# Minibinder variants against a WXG100 family protein

The target was a WXG100 family type VII secretion target from Bacillaceae.

Target sequence: MGINVHAAHSQANKISHYASTLRDVQQHLVRARGNLNNGWQAEEMLYVNQAIEQMSRDMAALASKLEGISSDVRSAANDINREEEAKAEREAKAKAEAEAKAKKAHDKK

Starting binder sequence: MNILAKSLMRKARRFKKELKKMASSSSSPKRKRKLKQLIRYVELLIDALKLIIDGDSDDDLDEFFDDFDRVADD

Computed backbone of the complex, before any changes:
Amino acid sequence: MGINVHAAHSQANKISHYASTLRDVQQHLVRARGNLNNGWQAEEMLYVNQAIEQMSRDMAALASKLEGISSDVRSAANDINREEEAKAEREAKAKAEAEAKAKKAHDKK
Amino acid sequence: MNILAKSLMRKARRFKKELKKMASSSSSPKRKRKLKQLIRYVELLIDALKLIIDGDSDDDLDEFFDDFDRVADD
Repeated sequence: MGINVHAAHSQANKISHYASTLRDVQQHLVRARGNLNNGWQAEEMLYVNQAIEQMSRDMAALASKLEGISSDVRSAANDINREEEAKAEREAKAKAEAEAKAKKAHDKK
Repeated sequence: MNILAKSLMRKARRFKKELKKMASSSSSPKRKRKLKQLIRYVELLIDALKLIIDGDSDDDLDEFFDDFDRVADD
């Protein structure tokens, strides 16, 4: 059973959506932290800032890994599509040559 | 990738627990509201990590994106 190029692109799109979601949550979390910084005690803000920064780095790392996987899946799908296009071109060329050969044989008679 | 996602989920759950403690001990309605907003974003992060760890159910993804759009509009 061969690889379905359409399914590969759909899976790559799902993975990209995971990465985009992580980056969106990261931005919202940092923005919400900024709102908390107004009027808070330094000790509590140190803990919250450190926790959000640590999680933000982890979210960025995970998003980058997901983006890399999505890119790899898309590259594989594109390679398969090029192989299918090349096969179709060879088949069309062989058909055209067979038709031309038959026409030439008919005209000689 | 599951190791990184599981580690981040543990951190997010611990952070959520601490934020709930801070919210329950606060007498300021403005501070409570901002803490609740932060808790909601942490819950969205946990839900997204569950999807990444458990794989790729299309139905779960559609429901998550609908919920995310609601929270992000706030």

All structures and effects on binding were computed, not measured.

Variant 1. Leu4Arg + Ala12Asp + Tyr41Glu was predicted to bind much more weakly than the starting design. Originally, binder Leu4 lay against target Asp58, Ala61 and Leu62, binder Tyr41 against target His28 and Leu29, and binder Ala12 just reached target Met55. The variant could not be placed reliably. Three new charges probably suited these largely nonpolar contacts poorly, though their effects could not be separated.

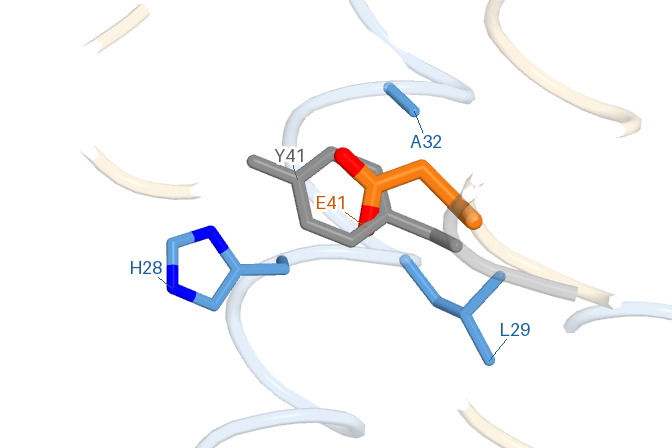
Tyr41Glu beside target His28, Leu29 and Ala32, with the old side chain in gray, the new one in orange and target residues in blue. Each close-up shows one of several predicted models, with close polar atoms joined by dashes; only those that persist from model to model count as bonds in the text.

Variant 2. Leu8Tyr + Leu45Val lowered predicted affinity. Binder Leu8 had rested on target Met55, Asp58 and Met59, with binder Leu45 meeting the same Met59. No dependable binding geometry emerged for the variant. A bulkier ring and a shorter branched chain may have fitted the methionines less well than the two leucines.

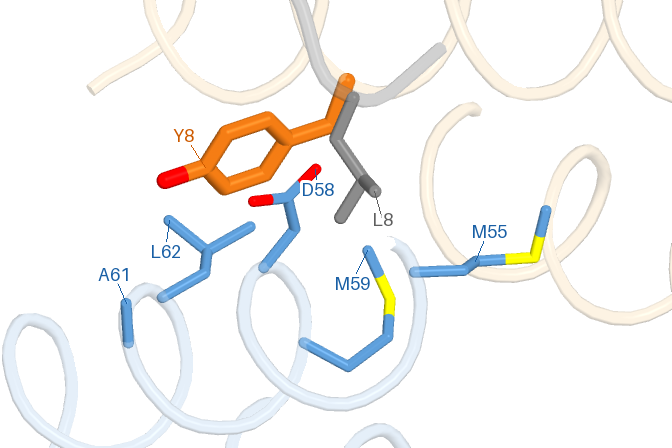
Leu8Tyr with target Met55, Asp58, Met59, Ala61 and Leu62.

Variant 3. Leu4Val + Phe68Met left predicted binding about the same and was not kept. The smaller binder Val4 retained only target Leu62. Binder Phe68 had covered target Asp24, Val25 and His28, whereas methionine found no stable partner, and a salt bridge from binder Asp58 to target Lys14 also disappeared. The contacts did not explain why these losses were tolerated.

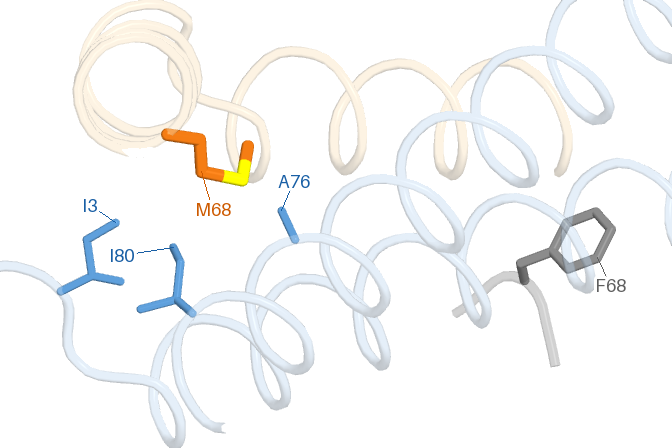
Phe68Met, with the old binder laid onto the new pose and target Ile3, Ala76 and Ile80 drawn.

Variant 4. With Arg31Leu + Tyr41Ile, predicted affinity was essentially unchanged, so the starting design remained the best design so far. Binder Leu31 still touched target Trp40 but lacked arginine's salt bridge to target Glu44. Binder Ile41 met target His28 and Leu29 as tyrosine had. Neither that salt bridge nor the aromatic ring appeared essential.

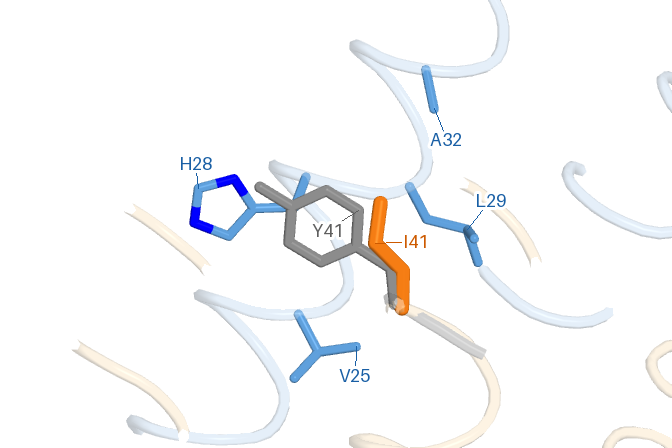
Tyr41Ile with target Val25, His28, Leu29 and Ala32.

Variant 5. Phe15Tyr + Leu38Asn was predicted to weaken binding greatly. Binder Phe15, in the first helix, had nestled among target Tyr47, Val48, Ala51, Ile52 and Met55, while binder Leu38, in the second, met target Ala32 and Leu36. The new placement was uncertain. Both replacements added polar groups at hydrophobic sites, where burial without a hydrogen-bond partner would probably be costly.

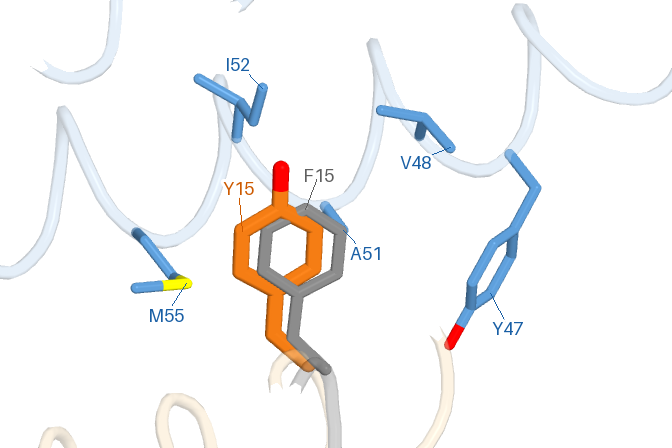
Phe15Tyr with target Tyr47, Val48, Ala51, Ile52 and Met55.

Variant 6. Ala12Arg + Phe15Arg gave far lower predicted affinity. Binder Ala12 had sat at the edge of target Met55, next to the hydrophobic patch filled by binder Phe15. Modelling gave no trustworthy complex, but two long, charged side chains were plausibly a poor substitute for a methyl group and a nonpolar ring.

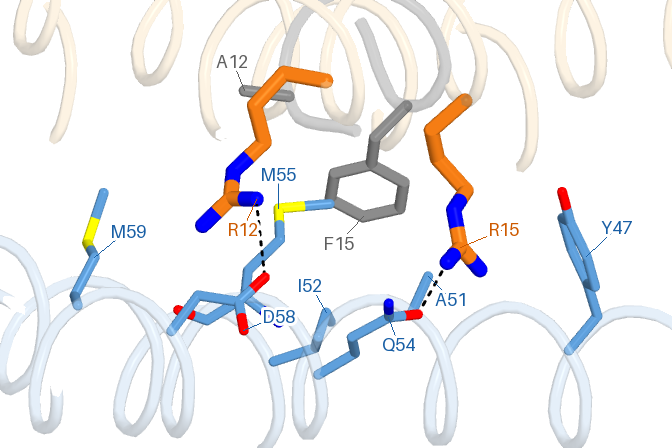
Ala12Arg + Phe15Arg with target residues including Tyr47, Ile52, Met55 and Asp58.

Variant 7. Met1Leu + Lys11Thr + Met22Tyr was predicted to bind more weakly. Binder Met1 had contacted target Leu62, Leu66 and Ile69, and binder Met22 had contacted target Trp40, Glu44 and Val48. Between them, binder Lys11 lay along target Met55 and paired with target Asp58. Uncharged threonine could not supply that salt bridge, but without a reliable model the cause remained open.

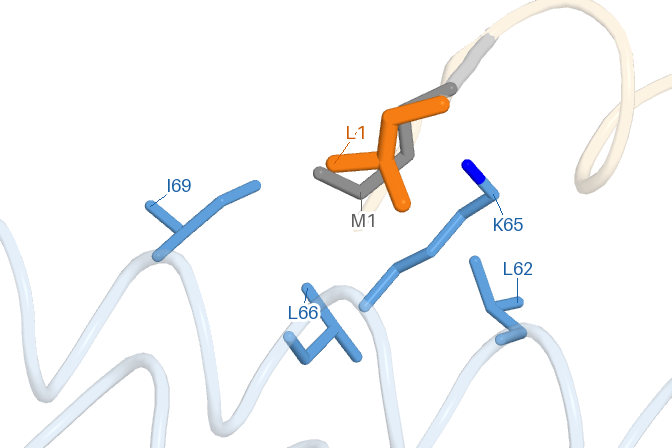
Met1Leu with target Leu62, Lys65, Leu66 and Ile69.

Variant 8. Ala48Leu + Ala72Ile was predicted to bind more tightly and became the best design so far. The alanines had only grazed target Thr21 and His28, respectively. Binder Leu48, in the second helix, now reached target Tyr18, Thr21 and Leu22, and binder Ile72, in the third, settled against target His28. Binder Asp56 also gained a hydrogen bond to target Tyr18. The larger hydrophobic side chains probably filled space left empty by alanine, though neither was tested alone.

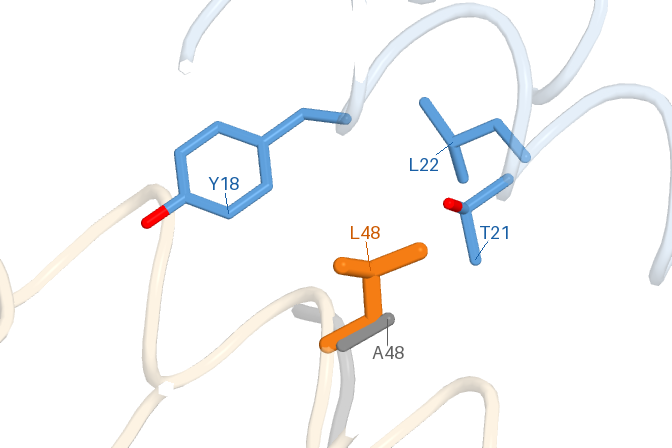
Ala48Leu with target Tyr18, Thr21 and Leu22.

Variant 9. With Lys11Arg + Leu38Gln + Phe64Gln, the modelled interface deteriorated relative to variant 8. Binder Arg11 preserved the salt bridge to target Asp58. Binder Gln38, replacing a loosely contacting leucine, touched target Ala32 and Leu36 and hydrogen-bonded to the backbone of target Leu29. Binder Gln64, however, lost phenylalanine's contact with target Thr21, and the bond from binder Asp56 to target Tyr18 disappeared. These losses, or an amide in nonpolar surroundings, may have outweighed the gains.

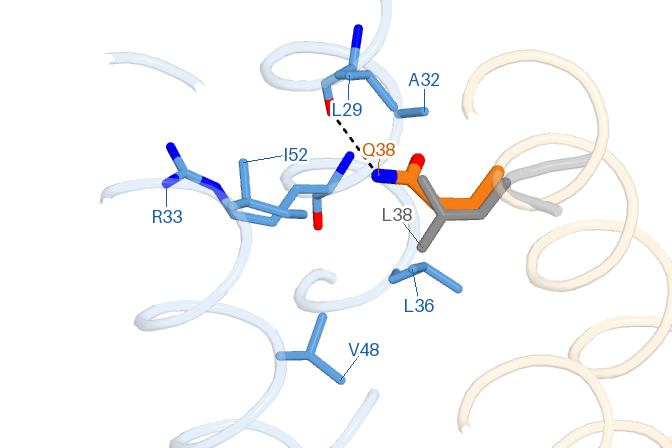
Leu38Gln with target Leu29, Ala32, Arg33, Leu36, Val48 and Ile52.

Variant 10. Phe65Tyr raised predicted affinity and was carried forward. The binder's ring, in the third helix, lay against target His17 and Thr21 both before and after, and the added hydroxyl formed a hydrogen bond to that threonine. As the only replacement, it accounted for the gain, most likely by adding a satisfied polar group while preserving the packing.

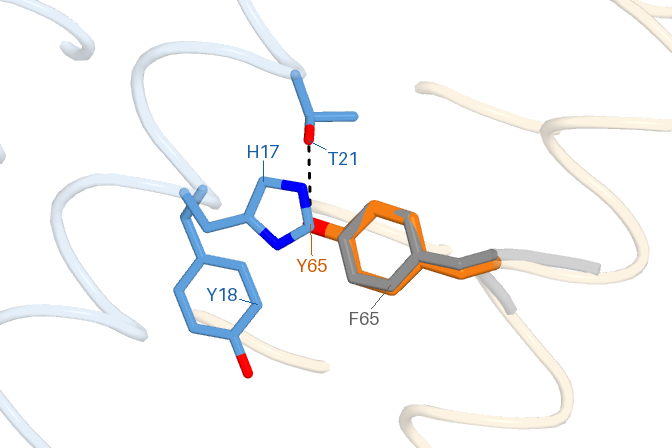
Phe65Tyr with target His17, Tyr18 and Thr21.

Variant 11. Phe15Trp + Glu18Asp + Leu45Ile made the modelled interface deteriorate sharply compared with variant 10. Binder Trp15 retained target Ala51 and Met55 but lost phenylalanine's contacts with target Tyr47, Val48 and Ile52. Binder Asp18 hydrogen-bonded to target Tyr47, where glutamate had simply rested, and binder Ile45 kept target Met59 while adding Val25. A poor fit of the larger indole in the hydrophobic patch was one plausible cause.

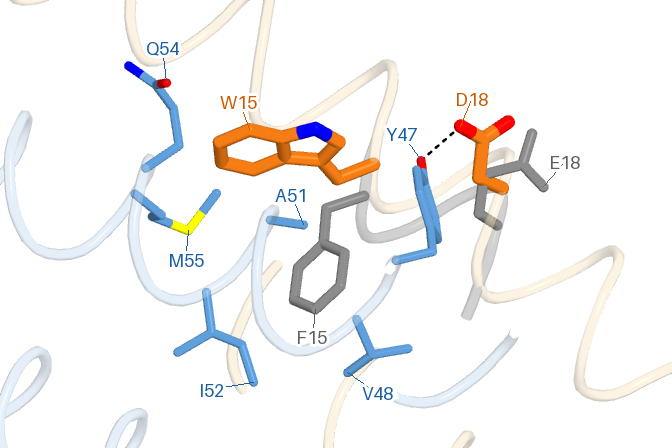
Phe15Trp + Glu18Asp with target Tyr47, Val48, Ala51, Ile52, Gln54 and Met55.

Variant 12. Met22Leu + Lys34Ser made no clear difference to predicted binding and was set aside. Binder Leu22 only brushed target Trp40 and Val48, where methionine had engaged both along with Glu44. Binder Ser34 kept target Leu36 but gave up lysine's contact and backbone hydrogen bond with target Asn35. This end of the interface seemed fairly tolerant.

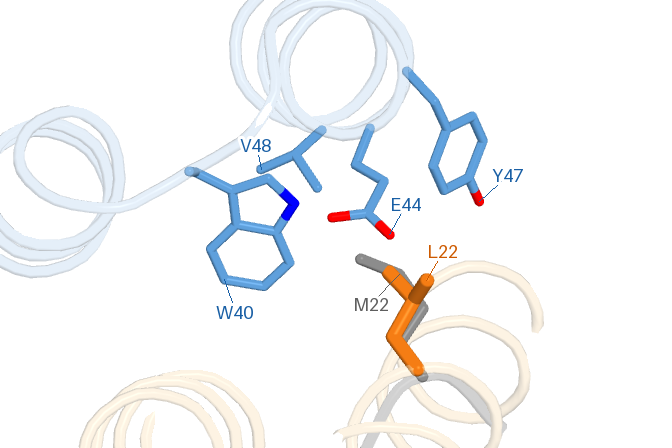
Met22Leu with target Trp40, Glu44, Tyr47 and Val48.

Variant 13. Ala12Val + Arg31Leu + Leu35Met was predicted to weaken binding. Binder Val12 met target Met55 more fully than alanine had, binder Leu31 stayed on target Trp40, and binder position 35 switched from that tryptophan to target Leu36. Elsewhere, binder Leu4 lost target Asp58. These modest shifts offered no clear explanation.

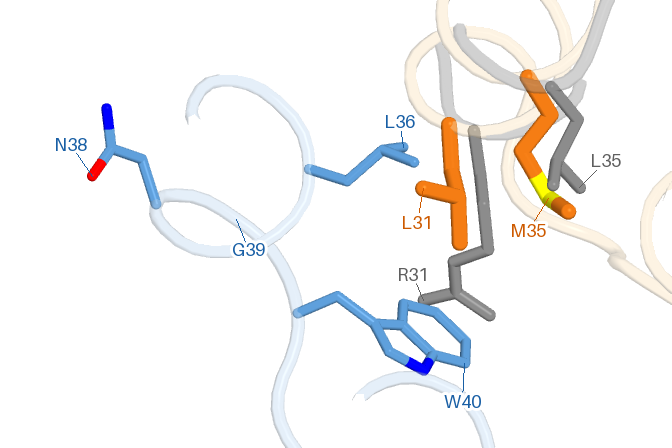
Arg31Leu + Leu35Met with target Leu36, Asn38, Gly39 and Trp40.

Variant 14. For Arg14Pro + Leu48Glu + Ile72Val, predicted affinity was much lower. Binder Pro14, like arginine, hardly reached target Tyr47, but proline lacks a backbone amide hydrogen and may have disturbed the first helix. Binder Glu48 kept leucine's neighbours, target Tyr18, Thr21 and Leu22, bringing a charge into a largely nonpolar site. The shorter binder Val72 lost target His28. Any of the three could have contributed.

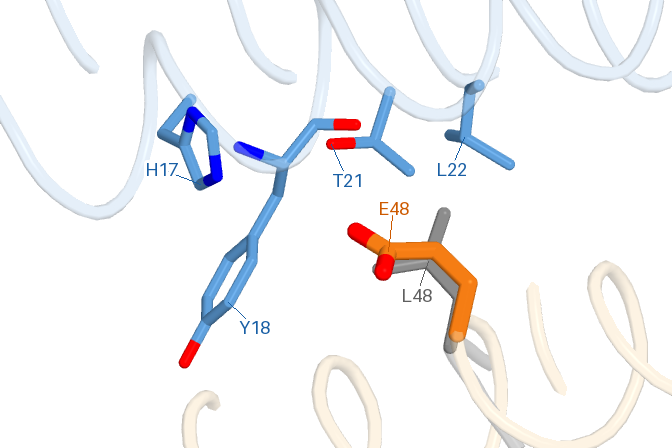
Leu48Glu with target His17, Tyr18, Thr21 and Leu22.

Variant 15. With Glu18Tyr + Lys34Met + Leu61Arg, the modelled interface improved, and all three joined the best design so far. Binder Tyr18 took over glutamate's contact with target Tyr47. Binder Met34 stayed against target Asn35 and Leu36 without lysine's hydrogen bond. Binder Arg61 kept leucine's contacts with target Lys14 and Tyr18, despite the like charge on that lysine. Elsewhere, binder Leu38 gained target Ile52 and binder Phe15 lost target Tyr47. Less polar packing at binder positions 18 and 34 may have helped, but no replacement was isolated.

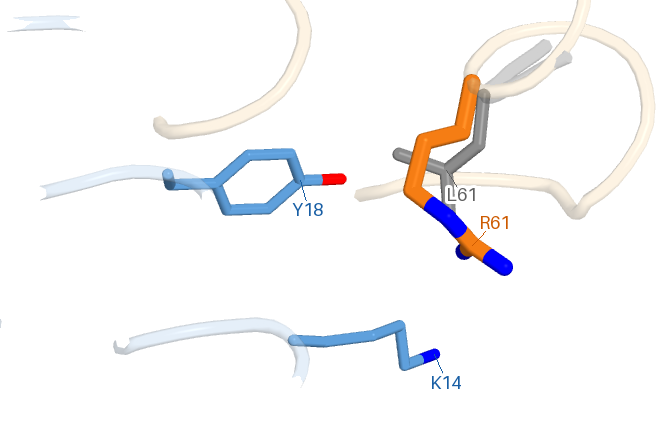
Leu61Arg with target Lys14 and Tyr18.

Variant 16. Leu8Lys + Met34Lys + Leu35Phe was predicted to bind more weakly than variant 15. Binder Lys8 formed a salt bridge with target Asp58 and touched Leu62, but left target Met55 and Met59. Binder Lys34 recovered its hydrogen bond to the backbone of target Asn35, while binder Phe35 exchanged target Trp40 for Met45. The new polar bonds apparently did not make up for the lost hydrophobic packing.

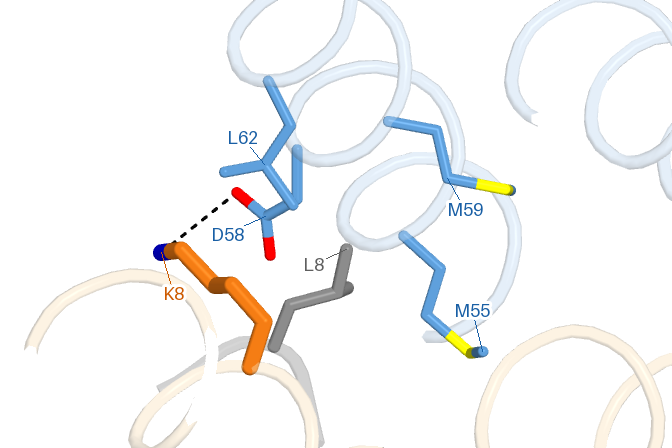
Leu8Lys with target Met55, Asp58, Met59 and Leu62.

Variant 17. Leu8Arg alone lowered predicted affinity. Like lysine, binder Arg8 paired with target Asp58 while giving up leucine's contacts with target Met55 and Met59. Nearby, binder Leu4 and Ala5 lost target Ala61 and Leu62, respectively. This single replacement suggested that covering the methionines was worth more than another salt bridge to the aspartate.

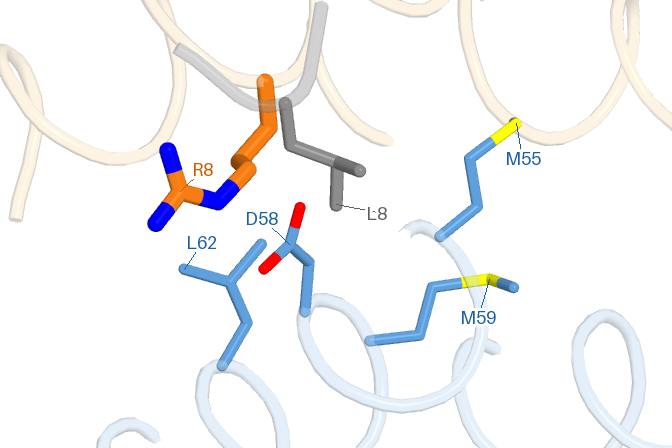
Leu8Arg with target Met55, Asp58, Met59 and Leu62.

Variant 18. Tyr18Ile + Leu19Tyr + Leu48Met was predicted to weaken binding. Binder Ile18 no longer held target Tyr47, whereas binder Tyr19 made fuller contact with target Val48 than leucine had. Binder Met48 retained target Tyr18, Thr21 and Leu22. Losing the contact between two tyrosines was a possible cause, though the other replacements could also have mattered.

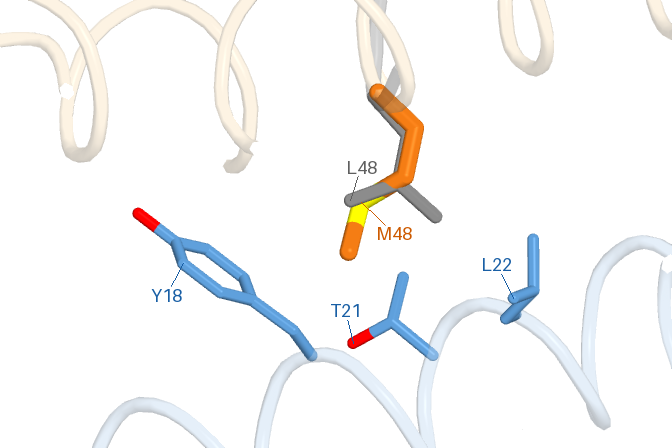
Leu48Met with target Tyr18, Thr21 and Leu22.

Variant 19. Leu48His was predicted to bind far more weakly. Binder His48 kept target Thr21 but lost target Tyr18 and Leu22. The effect spread to the third helix, where binder Arg61, Phe64 and Tyr65 lost target Tyr18, Thr21 and His17, respectively. The flat, polar imidazole probably could not fill the site as leucine did, loosening the neighbouring contacts too.

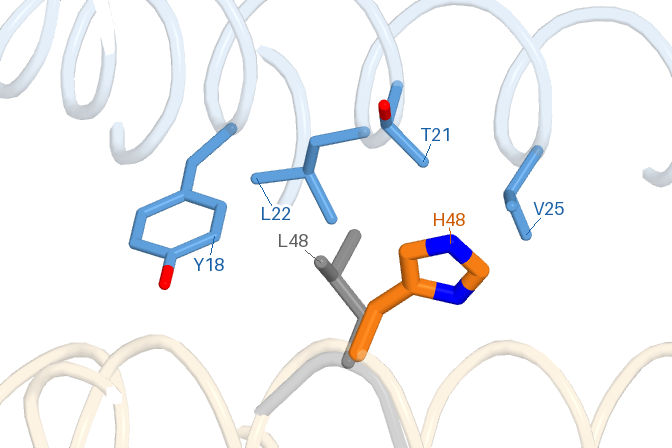
Leu48His with target Tyr18, Thr21, Leu22 and Val25.

Variant 15 was the best design overall and was predicted to bind much more tightly than the start, with a confidently modelled interface. It carried Glu18Tyr + Lys34Met + Ala48Leu + Leu61Arg + Phe65Tyr + Ala72Ile.

Final binder sequence: MNILAKSLMRKARRFKKYLKKMASSSSSPKRKRMLKQLIRYVELLIDLLKLIIDGDSDDDRDEFYDDFDRVIDD

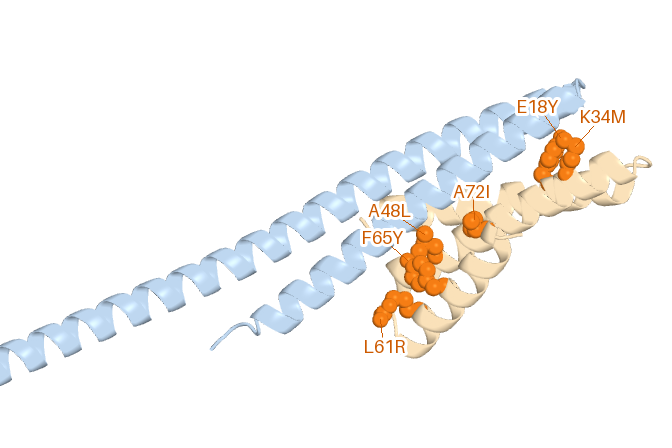
The whole final complex, with the target in pale blue, the binder in pale orange and side chains that differ from the start as orange spheres.

The predictions favored a well-fitted hydrophobic face spanning all three binder helices. The clearest preferences were for leucine at binder position 8, over target Met55 and Met59; leucine at binder position 48, against target Tyr18, Thr21 and Leu22; and tyrosine at binder position 65, hydrogen-bonded to target Thr21. Combined replacements gave less direct support to binder Phe15 among target Val48, Ala51, Ile52 and Met55, binder Ile72 on target His28, binder Tyr18 on target Tyr47, and nonpolar side chains at binder positions 38 and 64. Binder positions 22, 31, 34 and 41 seemed to allow some variation.

The predictions disfavored positive charge at binder position 8, even when it formed a salt bridge, and histidine at position 48. With less certainty, they also argued against glutamate at binder position 48, larger or more polar side chains at 15, amides at 38 and proline within the first helix. A new polar bond was favored when it came on top of existing hydrophobic packing rather than in its place.